# Mutating a nanobody against a helix-turn-helix regulator

The target was a helix-turn-helix transcriptional regulator from Erysipelothrix.

Target sequence: MELKPLLSVVSDYVNDEIDRNNYTQRQFAKISGISQSTLVKIVSHDEKAGINSRSIDTLLKNTNTSLTELFEKYGEYK

Starting nanobody, numbered sequentially along its chain: QVQLVETGGGSVQAGDSLTLSCAASERTLRIYRAGWYRQVPGKEREPVAALYYDSGYTNYADSVEGRFTISRDNAKNTMYLRMSSLKPEDTAVYYCAALISDPDGDLQIYWGQGTQVTVSS

In silico complex, binder last:
Amino acid sequence: MELKPLLSVVSDYVNDEIDRNNYTQRQFAKISGISQSTLVKIVSHDEKAGINSRSIDTLLKNTNTSLTELFEKYGEYK
Amino acid sequence: QVQLVETGGGSVQAGDSLTLSCAASERTLRIYRAGWYRQVPGKEREPVAALYYDSGYTNYADSVEGRFTISRDNAKNTMYLRMSSLKPEDTAVYYCAALISDPDGDLQIYWGQGTQVTVSS
Repeated sequence: MELKPLLSVVSDYVNDEIDRNNYTQRQFAKISGISQSTLVKIVSHDEKAGINSRSIDTLLKNTNTSLTELFEKYGEYK
Repeated sequence: QVQLVETGGGSVQAGDSLTLSCAASERTLRIYRAGWYRQVPGKEREPVAALYYDSGYTNYADSVEGRFTISRDNAKNTMYLRMSSLKPEDTAVYYCAALISDPDGDLQIYWGQGTQVTVSS
């Protein structure tokens, strides 16, 4: 079993939330509390992008989830 | 203004193959991610496959892994879902979706109209 990198897991989560709710980038930035520029890096699934842990913490808090929950759902390669 | 048009749906027998196509109406679009979703009446739309344009990363739902392949043809501004070894459980309306820059530069998801795939046993 191979686990995905943290950014890949977060990217899958964010993209699922956008798709399920038809959010624009601007709308989700407001909900999540992260900047639009950071959000673009996440939605692009760019594993090499520099995203600080503070932004990830803010996202998880504002969308009421945890790394544990995210890795349970998105943590394995498919 | 931006329209996604699915084609290739239809009725087939279990074990058959089918390829869906999704064409975008505008050639100059900057697409960041494209994918396929499916929906059975009374259930939520579920993801099937996604392709991220910059990284080339793909992922698939567990139920289709190894049977379905997403691909693209940038010259035609078209994305494909090649479905093999189809099962009755794959019966659904299939939607393509793409994350694209709108005219104001904001990224937004656009959806196709859906195409029916029916797999008989």

All structures and outcomes described here were computed rather than measured.

## Tyrosine 52 to tryptophan and tyrosine 57 to isoleucine

The starting nanobody was the first baseline. Both tyrosines, in its CDR2 loop, lay against target His45, and Tyr52 also hydrogen-bonded to target Asn15.

Compared with the baseline, this variant showed a predicted loss of affinity and was discarded. It could not be placed reliably on the target. Losing the hydroxyl at 52 or the ring at 57 may have been responsible.

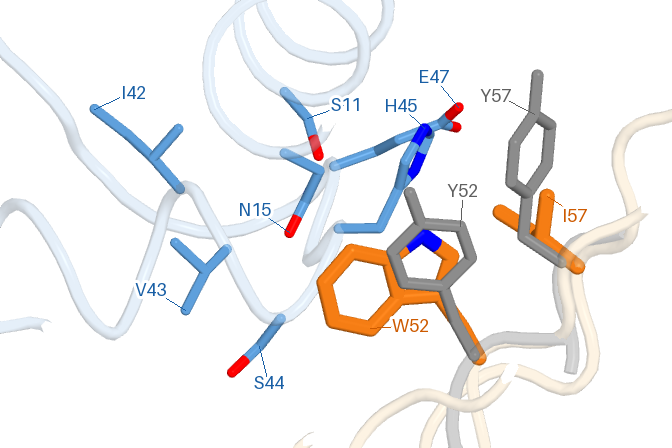
Trp52 and Ile57 (orange) overlaid on the original tyrosines (gray), near target Asn15 and His45 (blue). These views use one predicted model apiece and draw its polar contacts as dashes; a bond that most other predictions lack is treated as absent in the text.

## Tyrosine 52 to phenylalanine, tyrosine 57 to proline and isoleucine 109 to tyrosine

While the two tyrosines met target His45, Ile109 in CDR3 rested on target Asn22.

Placed in the baseline, these mutations shifted predicted binding unfavorably and were dropped. No dependable complex emerged. Phenylalanine lacks a hydroxyl and proline restricts the backbone, but the three effects could not be separated.

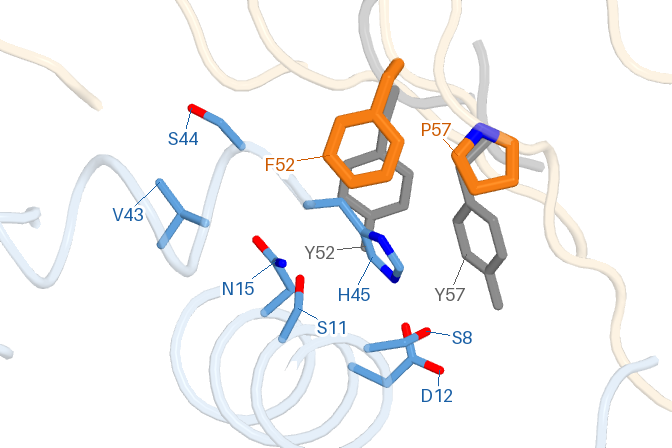
Phe52 and Pro57 laid onto the baseline pose, near target Asn15 and His45.

## Leucine 99 to isoleucine

Consider Leu99 in CDR3, which made a hydrophobic contact with Val43 on a target helix.

The mutation hurt predicted binding, so leucine stayed. The new contacts were uncertain, but because the two residues are isomers, shape probably mattered: isoleucine branches closer to the backbone.

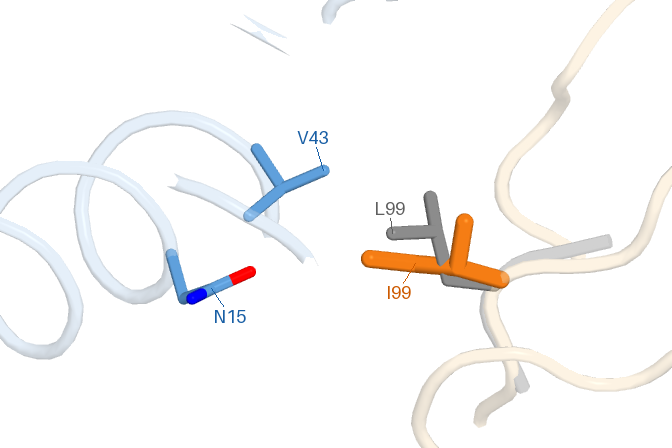
Ile99 overlaid on the baseline, near target Asn15 and Val43.

## Tyrosine 32 to serine, arginine 33 to asparagine and asparagine 59 to histidine

In CDR1, Tyr32 grazed target Ser44, and Arg33 formed a salt bridge with target Asp19 and a hydrogen bond with target Asn15. Asn59 in CDR2 hydrogen-bonded to target Asp12.

The variant had lower predicted affinity than the baseline and was set aside. Its placement was unresolved, though removing the positive charge opposite an acidic helix was a plausible cause.

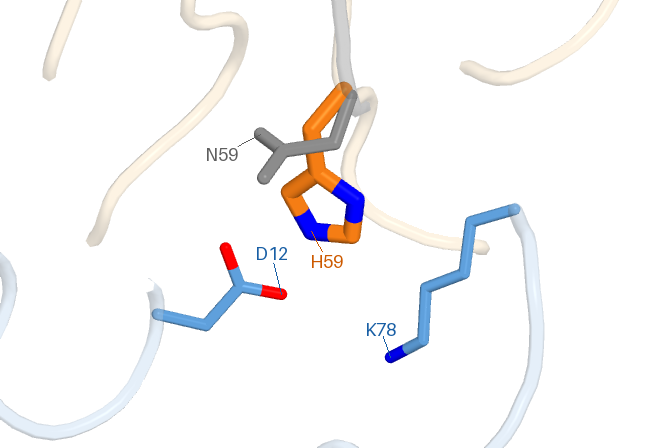
His59 superimposed on the baseline, near target Asp12 and Lys78.

## Tyrosine 52 to histidine, serine 55 to histidine and aspartate 106 to asparagine

Tyr52 contacted target Asn15 and His45, while Ser55 brushed target Ser44 and His45. Asp106 in CDR3 hydrogen-bonded to target Thr24 and paired with the charge of target Arg26.

These mutations moved computed binding unfavorably, and the baseline stood. With no reliable structure, neutralizing Asp106 was only one possible explanation.

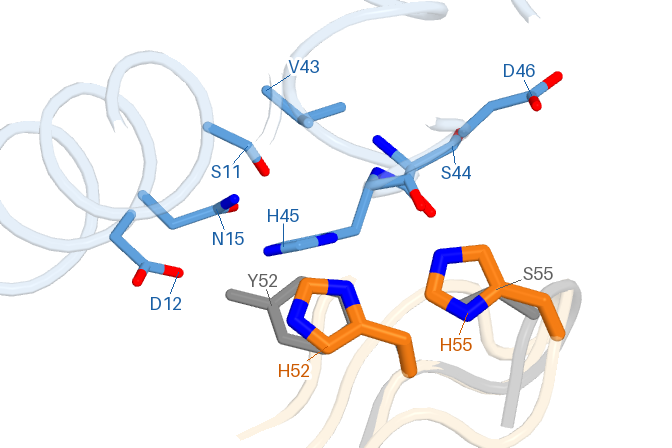
His52 and His55 laid onto the baseline pose, near target Asn15, Ser44 and His45.

## Asparagine 59 to tyrosine, leucine 107 to serine and isoleucine 109 to glutamate

Asn59 bonded to target Asp12, and in CDR3, Leu107 and Ile109 leaned on target Gln25 and Asn22, respectively.

The combination hurt predicted binding and was rejected. Its geometry was uncertain, but it removed two hydrophobic side chains and may have brought a repelling charge near target Asp19.

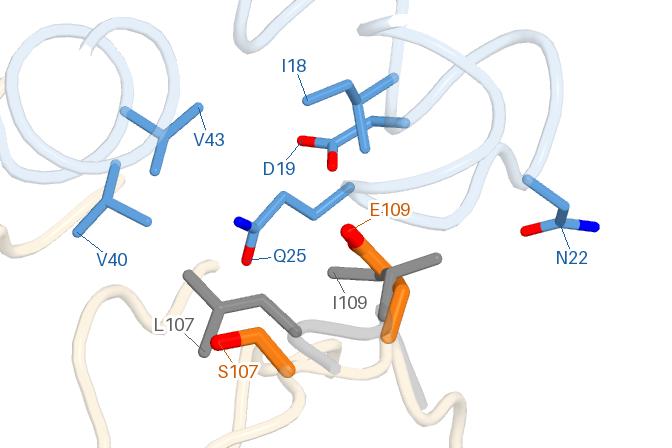
Ser107 and Glu109 overlaid on the baseline, near target Asp19, Asn22 and Gln25.

## Arginine 33 to lysine, tyrosine 52 to serine and aspartate 106 to glutamate

Arg33 and Asp106 formed salt bridges with target Asp19 and Arg26, respectively, and Tyr52 lay against target Asn15 and His45.

Relative to the baseline, the variant lost predicted affinity and was not kept. No clear binding arrangement was found. Both charges survived, suggesting that side-chain geometry or the missing ring mattered.

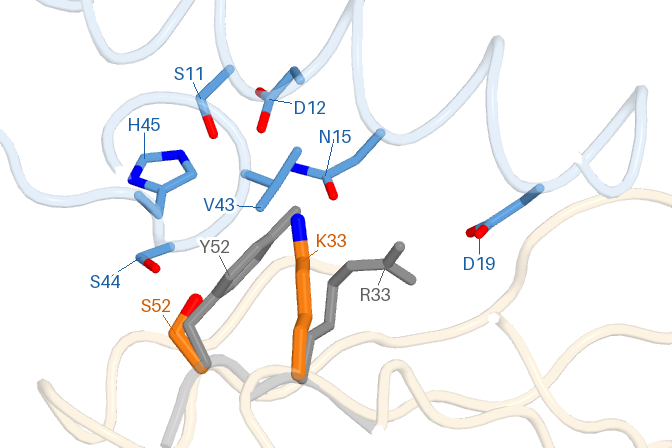
Lys33 and Ser52 superimposed on the baseline, near target Asn15, Asp19 and His45.

## Leucine 99 to threonine

Leu99 supplied a nonpolar partner for target Val43.

Threonine shifted modelled binding unfavorably, and leucine again stayed. The contacts could not be established. Like isoleucine, threonine branches at the beta carbon, so both results were consistent with a preference for leucine's shape.

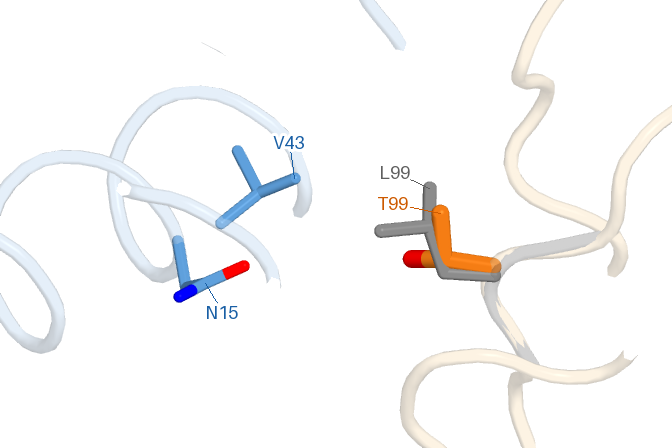
Thr99 laid onto the baseline pose, near target Asn15 and Val43.

## Leucine 107 to isoleucine

Leu107 lay against target Gln25, and their backbones shared a hydrogen bond.

The mutation helped predicted binding, and this variant became the baseline. Ile107 kept both interactions, and neighboring Asp106 now pressed against target Thr24, although Asn59 lost its bond to target Asp12. Beta-branched residues favor extended backbones, so isoleucine may have steadied this stretch of CDR3 while preserving its nonpolar bulk.

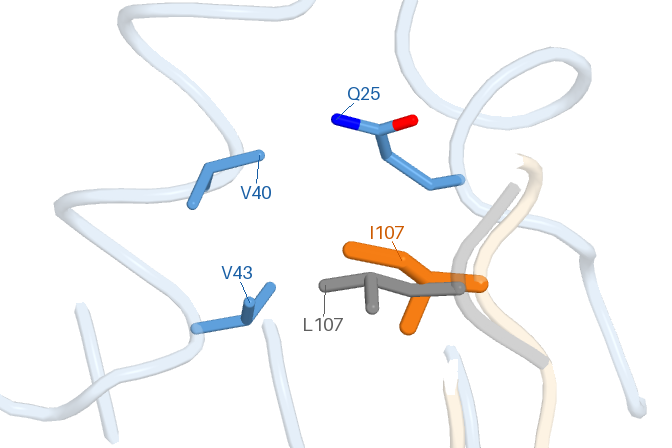
Leucine 107 to isoleucine, with target Gln25, Val40 and Val43.

## Isoleucine 107 to histidine

The newly installed Ile107 met target Gln25 through both packing and a backbone hydrogen bond.

Against the new baseline, histidine brought a large predicted loss of affinity and was discarded. No trustworthy complex resulted. A flat, polar ring probably substituted poorly for an aliphatic side chain.

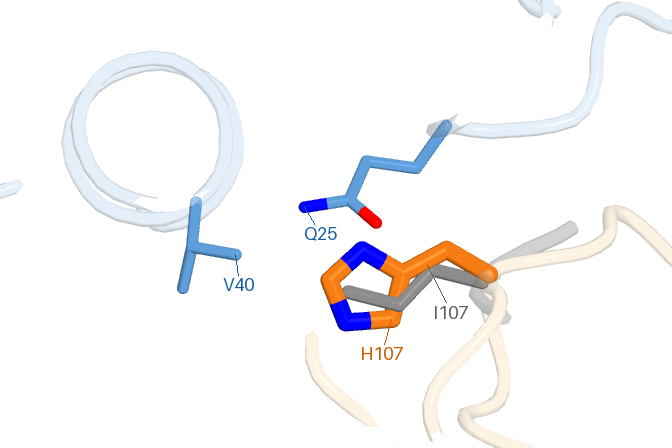
His107 overlaid on the baseline, near target Gln25 and Val40.

## Tyrosine 57 to phenylalanine, aspartate 106 to glutamate and isoleucine 107 to valine

Tyr57 touched target His45, and Ile107 touched target Gln25. Asp106 hydrogen-bonded to target Thr24 and to the target backbone at Gln25 and Arg26.

Together the mutations shifted predicted binding very unfavorably, and none was retained. The structure was uncertain, but glutamate's extra length could have disrupted those hydrogen bonds, and valine offered less packing surface.

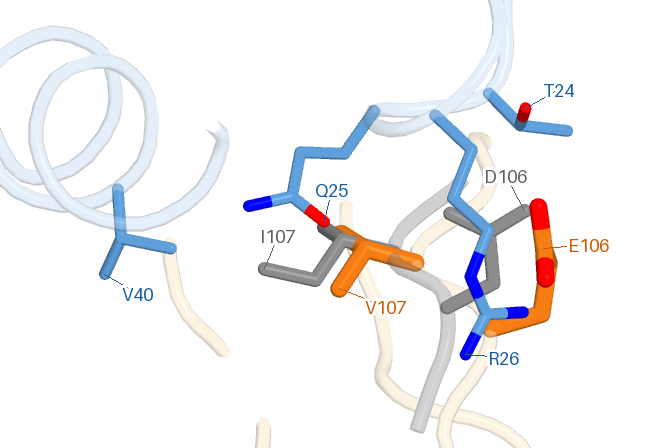
Glu106 and Val107 superimposed on the baseline, near target Thr24, Gln25 and Arg26.

## Aspartate 54 to asparagine and isoleucine 109 to tyrosine

Asp54 in CDR2 only skimmed target Ser44, whereas Ile109 sat against target Asp19 and Asn22.

This pair greatly hurt predicted binding, leaving the baseline unchanged. There were no reliable new contacts to explain the result or implicate either mutation.

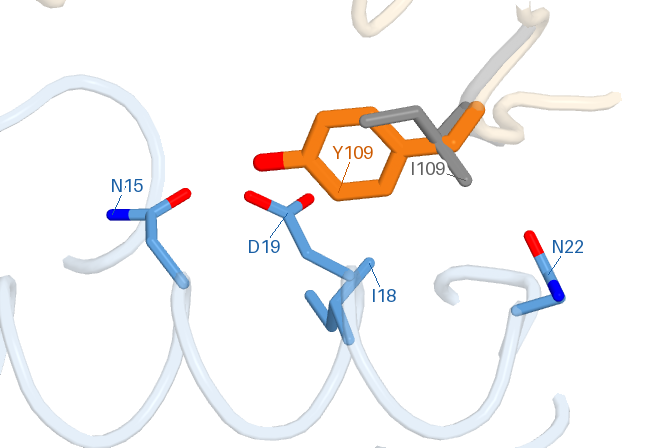
Tyr109 laid onto the baseline pose, near target Asn15, Ile18, Asp19 and Asn22.

## Arginine 33 to tyrosine, asparagine 59 to aspartate and isoleucine 107 to valine

Arg33 paired with target Asp19, Asn59 lightly contacted target Asp12 and Lys78, and Ile107 met target Gln25.

The variant showed far lower predicted affinity than the baseline and was dropped. It could not be positioned with confidence. Removing a positive charge and adding a negative one may have been costly opposite the target's aspartates.

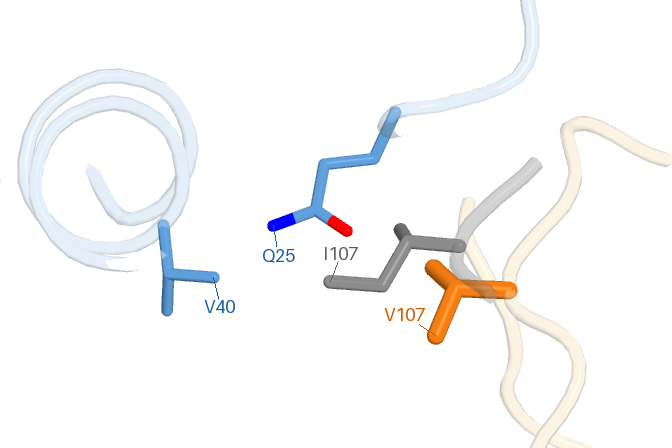
Val107 overlaid on the baseline, near target Gln25 and Val40.

## Tyrosine 52 to proline, aspartate 106 to glycine and isoleucine 109 to leucine

Tyr52 rested on target Asn15 and His45, Asp106 engaged target Thr24 through Arg26, and Ile109 touched target Asp19 and Asn22.

Introduced into the baseline, these mutations sharply weakened computed binding and were rejected. The complex was unresolved, but losing both an aromatic ring and a hydrogen-bonding carboxylate was a likely burden.

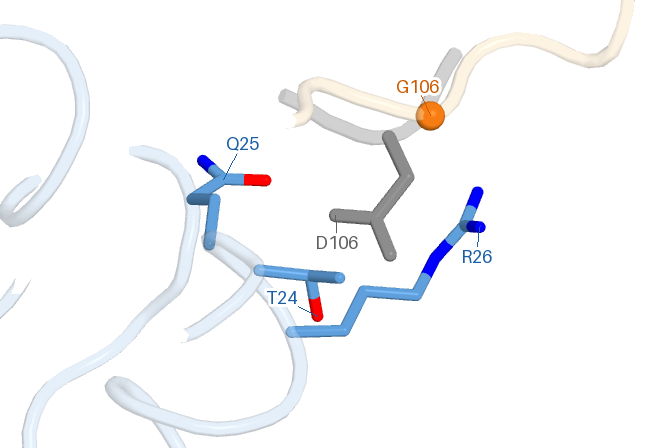
Gly106 superimposed on the baseline, near target Thr24, Gln25 and Arg26.

## Glycine 105 to threonine

Consider Gly105 in CDR3, which made only glancing contact with target Arg26.

Threonine severely hurt predicted binding, so glycine stayed. No dependable contacts emerged. Glycine permits backbone angles that threonine resists, and the loop may have needed that freedom to position Asp106.

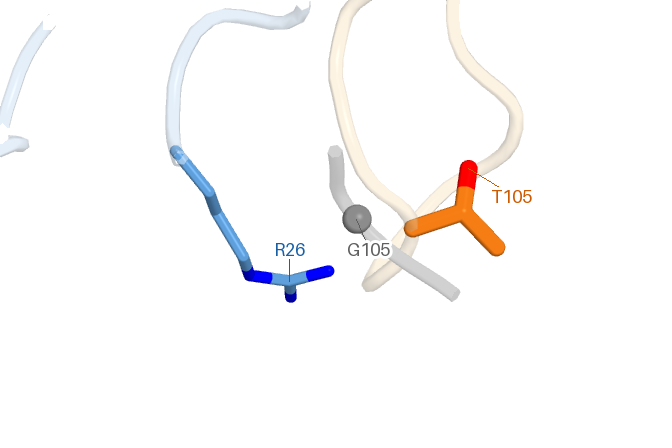
Thr105 laid onto the baseline pose, near target Arg26.

## Serine 101 to proline and isoleucine 109 to tyrosine

Ser101 in CDR3 had no consistent contact with the target, while Ile109 lay against target Asp19 and Asn22.

Compared with the baseline, this variant showed a large predicted gain in affinity, and both mutations were carried forward. Tyr109 hydrogen-bonded to target Asn15 and packed against target Ile18 and Asp19, while Pro101 made no lasting contact. Tyr32 settled against target Ser44, and Tyr52 gained packing and a hydrogen bond to the backbone at target Ser11. In exchange, target Asn15 lost its bond to Arg33 and its packing with Tyr52, and the binder's Trp111 lost its bond to target Asn22.

Tyrosine's ring and hydroxyl seemed suited to this partly nonpolar, partly polar patch. Yet Tyr109 had appeared in two poorer variants, so it could not take sole credit. Proline may have shaped the loop to accommodate it.

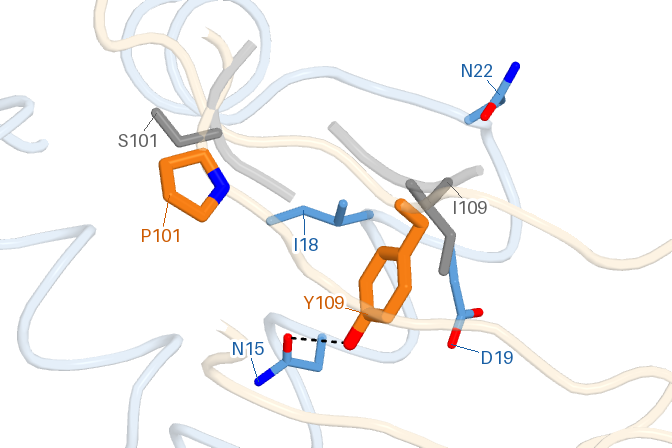
Serine 101 to proline and isoleucine 109 to tyrosine, with target Asn15, Ile18, Asp19 and Asn22.

## Serine 55 to threonine and glycine 105 to asparagine

Ser55 now hydrogen-bonded to target His45 and lay against both it and target Glu47. Gly105 still grazed target Arg26.

The mutations shifted predicted binding unfavorably and were not adopted. Thr55 kept serine's contacts, while Asn105 had no persistent partner. The contacts explained little, though a need for glycine's flexibility would fit both variants at 105.

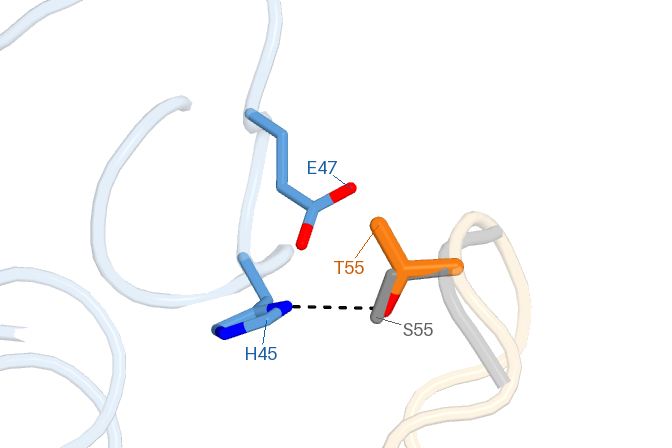
Serine 55 to threonine, with target His45 and Glu47.

## Aspartate 54 to asparagine, isoleucine 100 to arginine and glutamine 108 to arginine

Neither Asp54 in CDR2 nor Ile100 in CDR3 consistently touched the target, while Gln108 rested on target Thr24.

The combination helped predicted binding and became the baseline. Arg108 kept the contact with target Thr24, Asn54 brushed target Ser44, His45 and Asp46, and Arg100 found no regular partner. Each mutation made the binder more positive, which may have suited the acidic residues of this site, but none was tested alone.

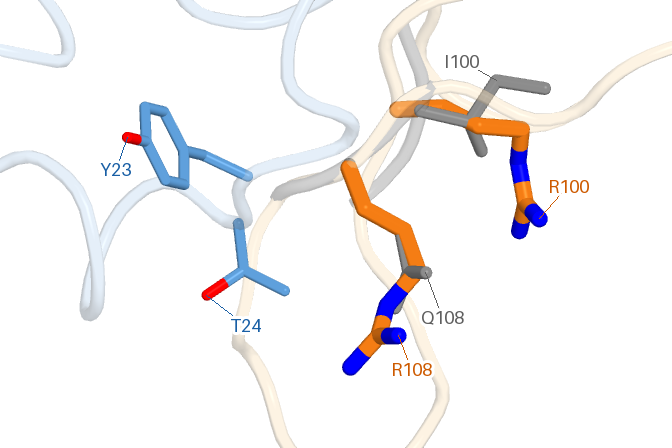
Isoleucine 100 to arginine and glutamine 108 to arginine, with target Tyr23 and Thr24.

## The final design and what the target favors

That last variant was the best overall, with a confidently modelled interface and far better predicted binding than the start. It carried Asn54, Arg100, Pro101, Ile107, Arg108 and Tyr109.

Final sequence: QVQLVETGGGSVQAGDSLTLSCAASERTLRIYRAGWYRQVPGKEREPVAALYYNSGYTNYADSVEGRFTISRDNAKNTMYLRMSSLKPEDTAVYYCAALRPDPDGDIRYYWGQGTQVTVSS

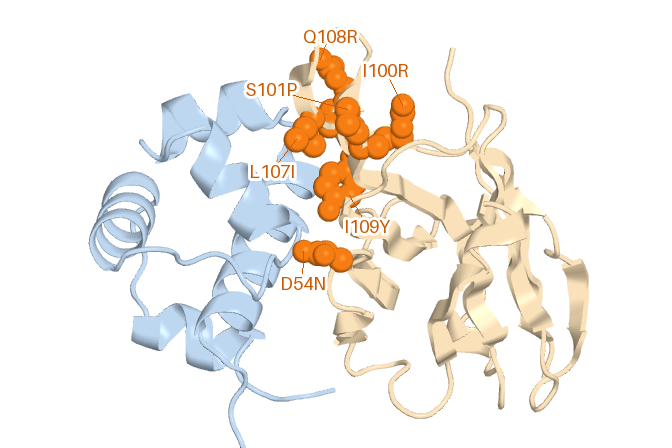
The final complex, with the target pale blue, the binder pale orange and the mutated side chains as orange spheres.

Along the target helix bearing Asp12, Asn15 and Asp19, the predictions favored a positive charge and aromatic hydrogen-bond donors. The binder's Arg33 and framework Tyr37 engaged target Asp19, and Tyr109, accompanied by Pro101, bonded to target Asn15. Tyr52 and Tyr57 bonded to target Asp12 and, with Ser55, contacted target His45. Elsewhere, framework Asp62 paired with target Lys78.

At target Thr24 through Arg26, the favored binder offered a short carboxylate at 106 and isoleucine at 107, preceded by glycine at 105. Against target Val43, it kept leucine at 99.

Single mutations argued against beta-branched residues at 99, threonine at 105 and histidine at 107. Combined mutations argued, less decisively, against replacing Arg33, Tyr52, Tyr57 or Asp106, or adding negative charge opposite the acidic helix. Overall, the predictions favored preserving these anchors while adjusting the shape of CDR3 and making the binder more positive.